# Editing a minibinder against an NlpC/P60 protein

Our target is an NlpC/P60 domain-containing protein, from a family best known for cleaving bacterial cell wall peptides. The site spans several strands, their neighboring loops and a helical stretch.

Here is the target: MTAIGNRVVAIAGQWIDTPYRHQGSTKGVGCDCLGLVRGIWREIYGAEPEMVAPYAADWAERGGQERLLEAAGRHCAVVTGLAAALPGDLLVFRFRPQFAAKHAGILVGADAFIHAYEQAAVIRSALVPAWRRRIAGIYRFPEIS

And here is our starting binder, 63 residues long: MEFPAELFEGFTPEKREIAEEILRLLAANGSDPEPQPLPEDLDELRALLRGVERYVAAEEAAQ

Predicted complex (target, then binder):
């Protein structure tokens, strides 16, 4: 586990039980999956990686641009495959092949991740085959140097 | 409301009961999100149910 990965995992853990809220990014009050990642980023680096405009619930619908993957690639190192992934890495998921990837979580163990489960809360989930099959990208938070 | 049995393959009766309640609450509360996989572990199912119940309660209070 990297030093940055340790910090990401620790912060993600503090967000557990944060209620789901579209566009929210406030620990313990409300967040969506992007809001969780944005919140972690703010706690580590002191700012968000780029300004986020208000977005509709359907921002990743059919035919949509891969905005989440593109943003992650601009700000994080790409990790090639789950075998190279480490705790603290960002997992990005696509639920269906015809839709853009829109869900994200933080790897916290060999087979577990923390994410904002839609219409529920930030929870820890086992990375069961159904989730593994939906991984569309893996990324690593930049070290502070 | 009835859900396809395939969603609960391999679930014990206790897990199935919790999973069905989760799905019922999500369906009744509105949006048409992409299907999110259900947990397969009992403690994870219980934690998810608590999260959904709190979400629904908060949505009802805001109405």
């Amino acid at each position: 586990m990297t030093a940055i990965g340790n910090r990401v995992v620790a912060i993600a853990g503090q967000w557990i039980d944060t209620p789901y809220r579209h566009q929210g990014s406030t620990k313990g009050v409300g967040c969506d999956c992007l809001g969780l990642v944005r919140g972690i980023w703010r706690e580590i680096y002191g700012a968000e990686p780029e300004m986020v405009a208000p977005y509709a619930a359907d921002w990743a619908e059919r035919g949509g641009q891969e905005r989440l993957l593109e943003a992650a690639g601009r700000h994080c190192a790409v990790v090639t495959g789950l075998a190279a992934a480490l705790p603290g890495d960002l997992l990005v998921f696509r639920f269906r092949p015809q839709f853009a990837a829109k869900h994200a979580g933080i790897l916290v163990g060999a087979d577990a991740f923390i994410h904002a489960y839609e219409q529920a809360a930030v929870i820890r989930s086992a990375l069961v085959p159904a989730w593994r099959r939906r991984i569309a990208g893996i990324y690593r938070f930049p070290e502070i140097s | 409301m009835e859900f396809p049995a395939e969603l609960f393959e391999g679930f014990t009766p206790e897990k199935r009961e919790i999973a069905e309640e989760i799905l019922r609450l999500l369906a009744a509360n509105g949006s048409d999100p992409e299907p999110q996989p259900l947990p397969e572990d009992l403690d994870e199912l219980r934690a998810l149910l608590r999260g959904v119940e709190r979400y629904v309660a908060a949505e009802e209070a805001a109405q």

Every structure and outcome here is computed, a plausible guess rather than a measurement. Each mutant is made from the best design so far, which we call the reference, and only an improvement is carried forward. Edited residues always belong to the binder, and the partners they touch to the target.

## E44D

We begin in the binder's second helix, shortening Glu44, which rests against Ser125 and hydrogen-bonds to the Ala126 backbone. The mutant's predicted engagement with the target fades. Aspartate only grazes Ala126, probably lacking the reach for that bond.

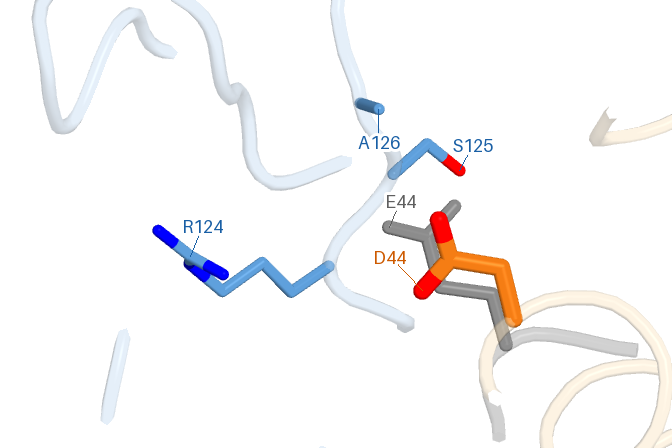
E44D beside Ser125 and Ala126, with the old side chain gray, the new one orange and target residues blue. The close-ups each come from a single predicted structure, whose polar contacts are dashed; the text counts only contacts that most of the models share.

## A58W

Ala58, which has no consistent partner, becomes tryptophan. Carrying A58W, the binder is expected to attach about as firmly as before. The ring lies against Arg21, but apparently adds little.

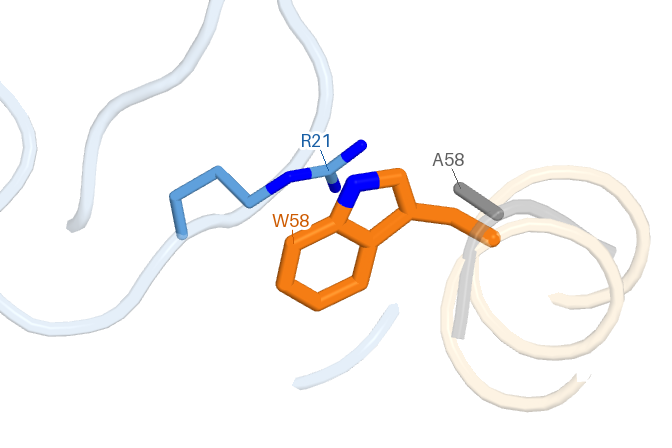
A58W with target Arg21.

## Y55F

Now we remove the hydroxyl from Tyr55, which sits against Tyr20 and Gln119. According to the prediction, the binder is about as good at holding the target. Phenylalanine keeps both partners, suggesting that the hydroxyl is dispensable.

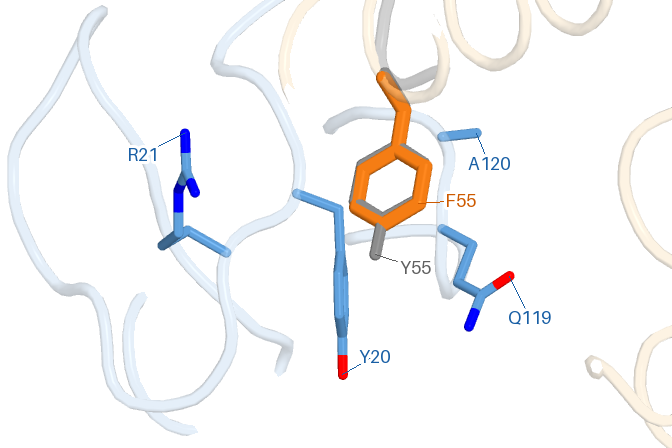
Y55F with target Tyr20 and Gln119.

## P37M

Methionine replaces Pro37, a loop residue that nestles against Ala130, Trp131 and Arg134 while its backbone hydrogen-bonds to Tyr117. This mutant is computed to bind far more weakly than the reference. It cannot be placed reliably on the target, perhaps because proline's rigid ring holds the loop in shape.

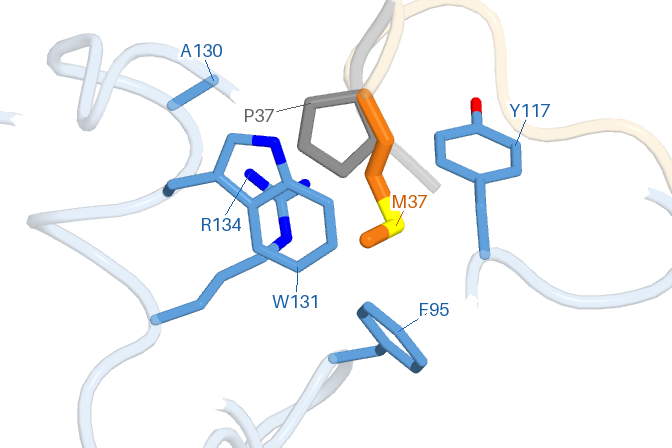
P37M overlaid on the reference pose, with target Tyr117, Trp131 and Arg134.

## Y55I

Isoleucine takes over from Tyr55, the ring against Tyr20 and Gln119. Modelled engagement falls sharply. The new residue touches Tyr20 and Ala120 but leaves Gln119. Binder Ser31 also loses its hydrogen bond to Gln119, while binder Arg54 gains one to the target's Asp17 backbone. A short, branched side chain seems a poor substitute for a flat ring.

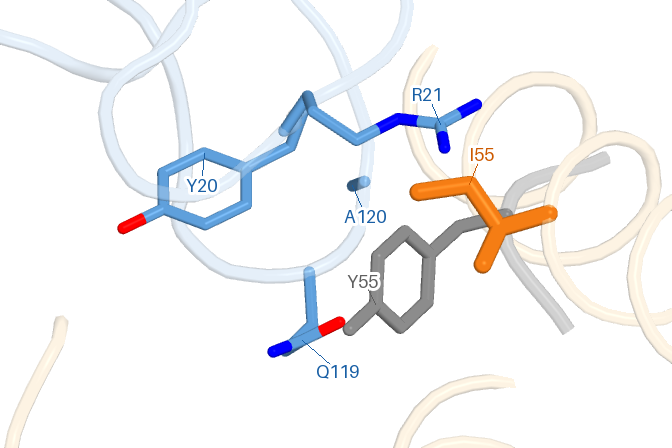
Y55I with target Tyr20, Gln119 and Ala120.

## P37Y

Here tyrosine replaces Pro37 against Ala130, Trp131 and Arg134. With P37Y, the binder is predicted to attach much less firmly. No dependable arrangement emerges; extra bulk and a looser backbone are both plausible causes.

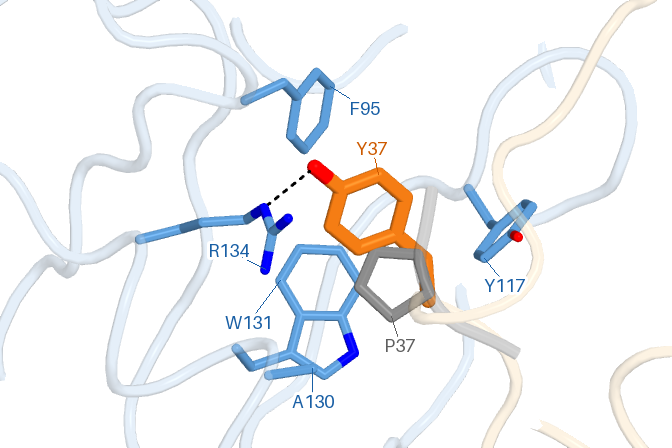
P37Y with target Ala130, Trp131 and Arg134.

## Y55D

We exchange Tyr55, the partner of Tyr20 and Gln119, for aspartate. The prediction makes this binder far worse at holding the target. Its position becomes uncertain, presumably because a small, charged group cannot supply the ring's packing surface.

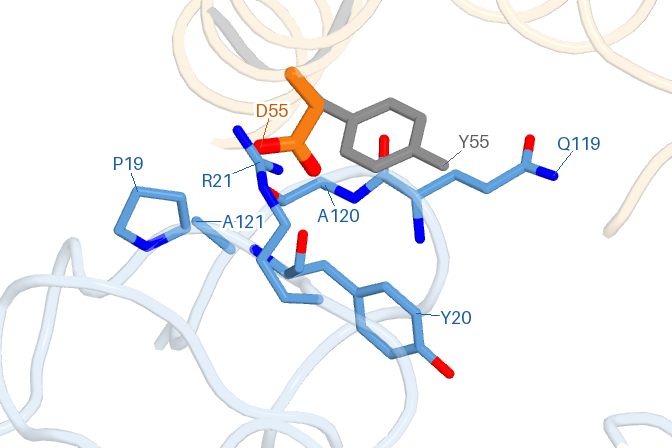
Y55D overlaid on the reference pose, with target Tyr20 and Gln119.

## P33R

Pro33, a loop residue without a steady partner, becomes arginine. This mutant is modelled to bind about as strongly as the reference. Arg33 forms a salt bridge with Glu118 but also approaches the positive Lys102, so attraction and repulsion may cancel.

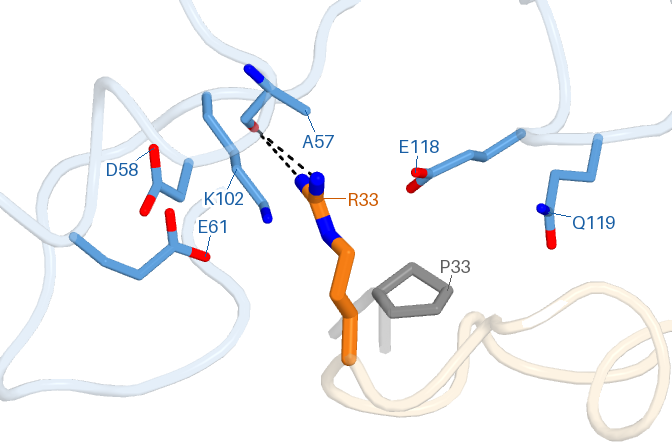
P33R with target Lys102 and Glu118.

## Y55L

Leucine now stands in for Tyr55 beside Tyr20 and Gln119. Predicted engagement weakens. Leucine keeps Gln119 but loses Tyr20, and binder Ser31 gives up its hydrogen bond. Being hydrophobic is apparently not enough here.

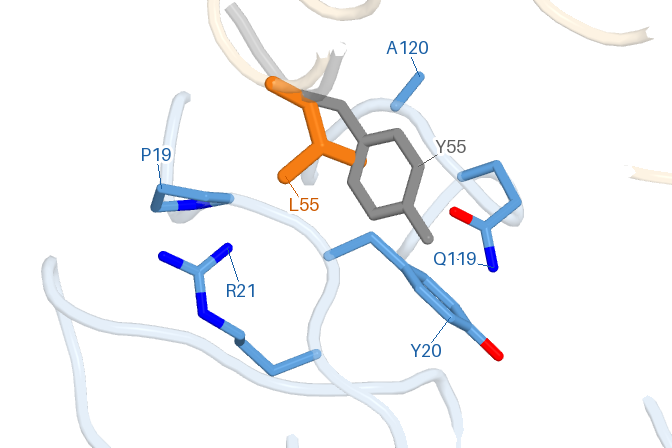
Y55L with target Tyr20 and Gln119.

## L48F

Leu48, on the second helix against Tyr117 and Ile123, grows into phenylalanine. Carrying L48F, the binder is expected to attach far less firmly. There is no trustworthy placement to inspect, but the rigid ring may be too large for this space.

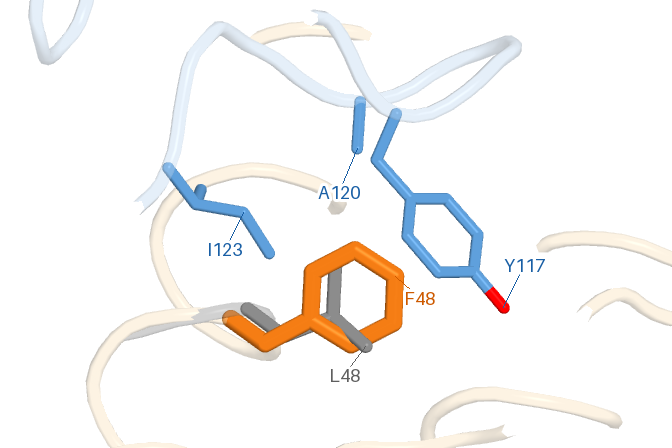
L48F with target Tyr117, Ala120 and Ile123.

## P37W

Tryptophan takes Pro37's place beside Ala130, Trp131 and Arg134. According to the prediction, P37W makes the binder much worse at holding the target. The complex is again unresolved. Flexible and aromatic replacements fare alike, which points to proline's compact shape or its restraint on the backbone.

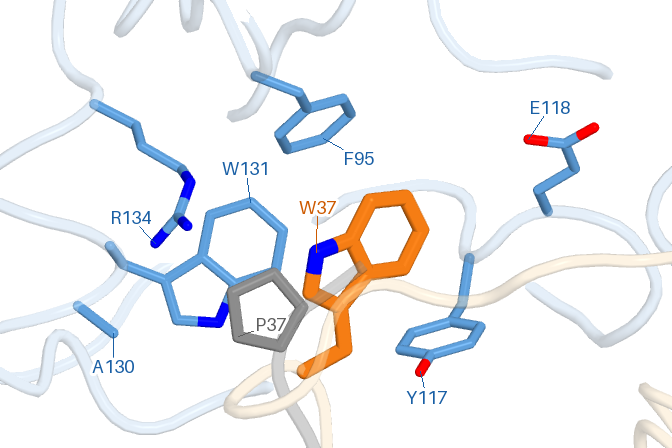
P37W with target Tyr117, Trp131 and Arg134.

## E34D

We shorten Glu34, which forms a salt bridge from the loop to Arg96. This mutant is computed to bind more strongly, and it becomes the reference. Asp34 leans on Phe95 and pairs with Lys102 instead. That fit presumably outweighs both its closeness to the negative Glu118 and the loss of binder Ser31's hydrogen bond.

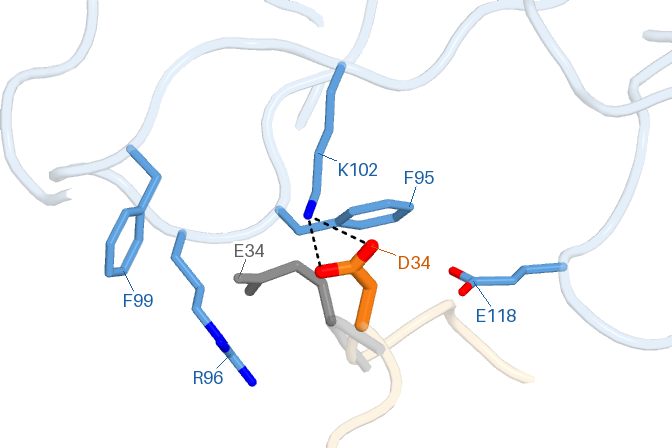
E34D with target Phe95, Arg96, Lys102 and Glu118.

## R54N

With E34D in place, asparagine replaces Arg54, which just brushes Asp17. Predicted engagement stays roughly steady. Asn54 finds no lasting partner, while binder Asp34 picks up a salt bridge to Arg96. The arginine probably contributes little.

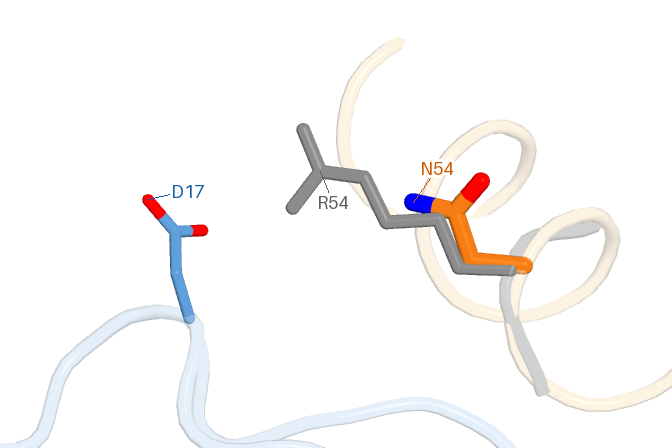
R54N with target Asp17.

## G51A

Gly51, in glancing contact with Gln119, Ala120 and Ala121, gains a methyl group. With G51A, the binder is expected to attach more firmly, so the edit joins E34D in the reference. Ala51 settles against Ala120, although binder Glu44 slips off Ser125. The methyl may fill a small gap, and alanine may also steady the second helix.

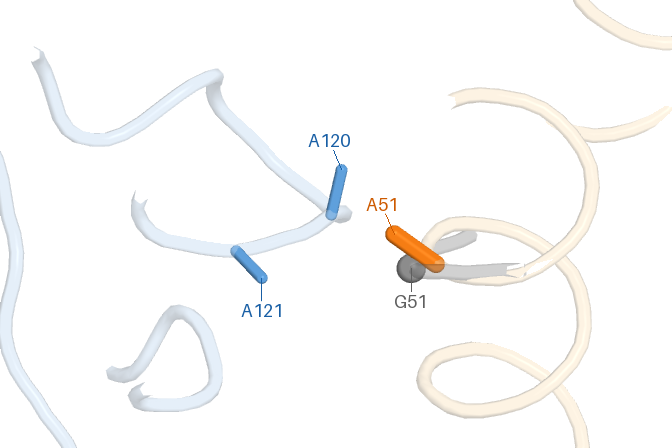
G51A with target Ala120 and Ala121.

## Q36N

Next we shorten Gln36, which lies among Phe95, Tyr117, Glu118 and Trp131. Its backbone hydrogen-bonds to Tyr117, and its side chain to the Glu118 backbone. The prediction makes Q36N worse at holding the target. Asparagine retains Tyr117 and Trp131 but seems too short for Phe95 and Glu118. Nearby, binder Asp34 loses its Lys102 bridge and binder Pro35 leaves Phe95.

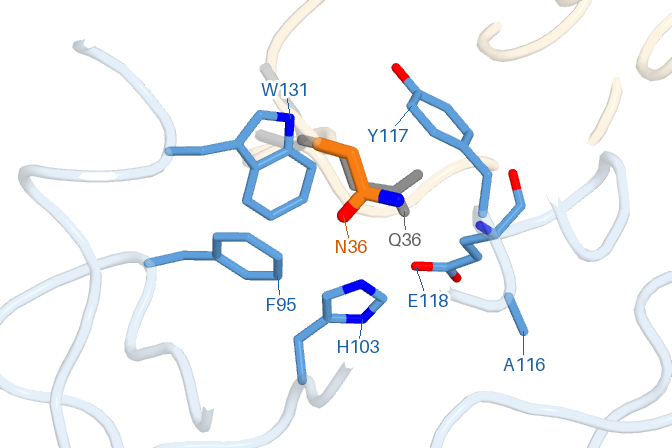
Q36N with target Phe95, Tyr117, Glu118 and Trp131.

## Y55F, alongside E34D/G51A

On the current reference, we again remove the hydroxyl of Tyr55, still against Tyr20 and Gln119. Computed binding is about as strong as the reference's. Both contacts persist, consistent with the ring doing the work, and a new hydrogen bond from binder Asn29 to Gln119 brings no evident benefit.

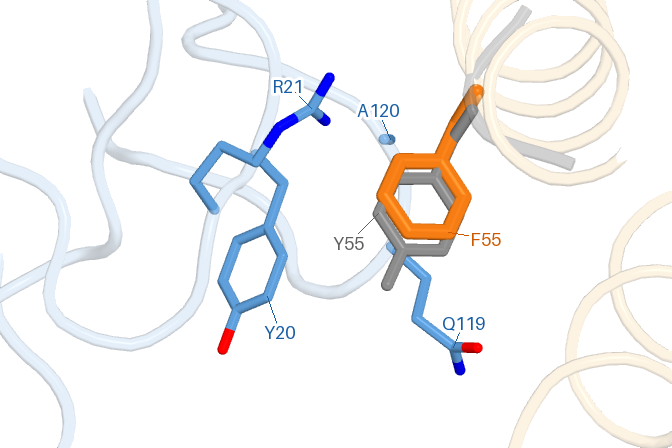
Y55F with target Tyr20, Gln119 and Ala120.

## P35D

Pro35, resting on Phe95 and Arg96, becomes aspartate. Modelled engagement remains much the same. Asp35 keeps Phe95, forms a salt bridge with Arg96 and hydrogen-bonds through its backbone to Arg134. Binder Asn29 and Asp34 gain backbone bonds too, but Asp34 loses its Phe95 packing and Lys102 bridge, so the changes may balance.

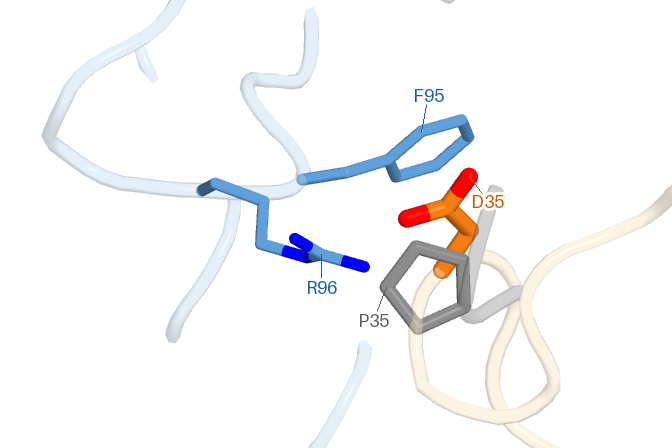
P35D with target Phe95 and Arg96.

## Q36F

Phenylalanine replaces Gln36 amid Phe95, Tyr117, Glu118 and Trp131. Carrying Q36F, the binder is predicted to attach far less firmly. The ring keeps those neighbors and adds His103, yet cannot hydrogen-bond to the Glu118 backbone. Binder Asp34 and Pro35 lose the same contacts as with Q36N, suggesting that glutamine's bond helps organize the loop.

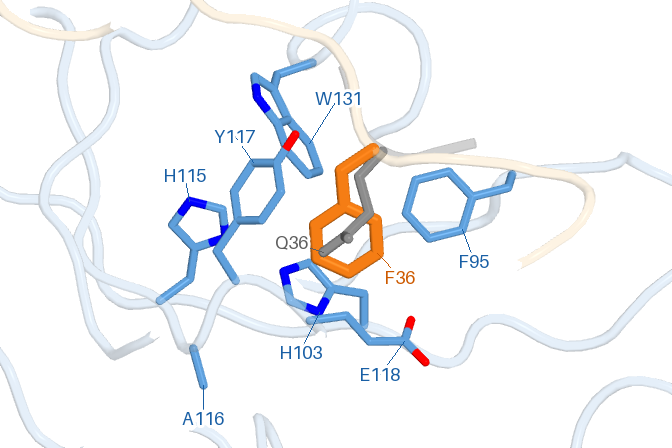
Q36F with target Phe95, His103, Tyr117, Glu118 and Trp131.

## V56A

We trim Val56, which has no regular contact with the target, to alanine. According to the prediction, the binder is essentially no better or worse at holding on. Alanine finds no partner either, so this position probably lies outside the interface.

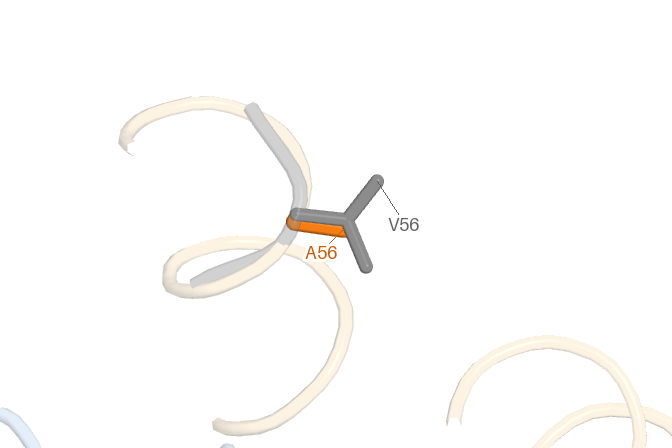
V56A, with no target residue near enough to draw.

## The E34D/G51A design

The best design overall carries E34D/G51A: MEFPAELFEGFTPEKREIAEEILRLLAANGSDPDPQPLPEDLDELRALLRAVERYVAAEEAAQ

It is predicted to bind far better than the start, with a confidently modelled interface.

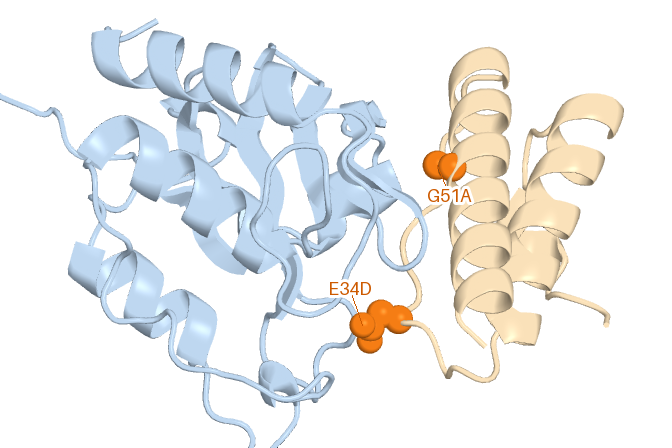
The final complex, with the target pale blue, the binder pale orange and its Asp34 and Ala51 side chains as orange spheres.

## What this target wants

The predictions favor a precisely fitted binder loop: proline at 37 against target Trp131, glutamine at 36 to reach the target's Glu118 backbone, and a short acid at 34 beside target Phe95 and Lys102.

Along the binder's second helix, they favor glutamate's reach at 44, leucine over phenylalanine at 48, alanine over glycine at 51, and an aromatic ring at 55 against target Tyr20 and Gln119.

They argue against larger residues at 37, shortening 36 or 44, a ring at 36, and aliphatic or acidic replacements at 55. The edits tried at 33, 35, 54, 56 and 58 change little, even when they add contacts. In these models, the fit of a side chain matters more than how much of the target it touches.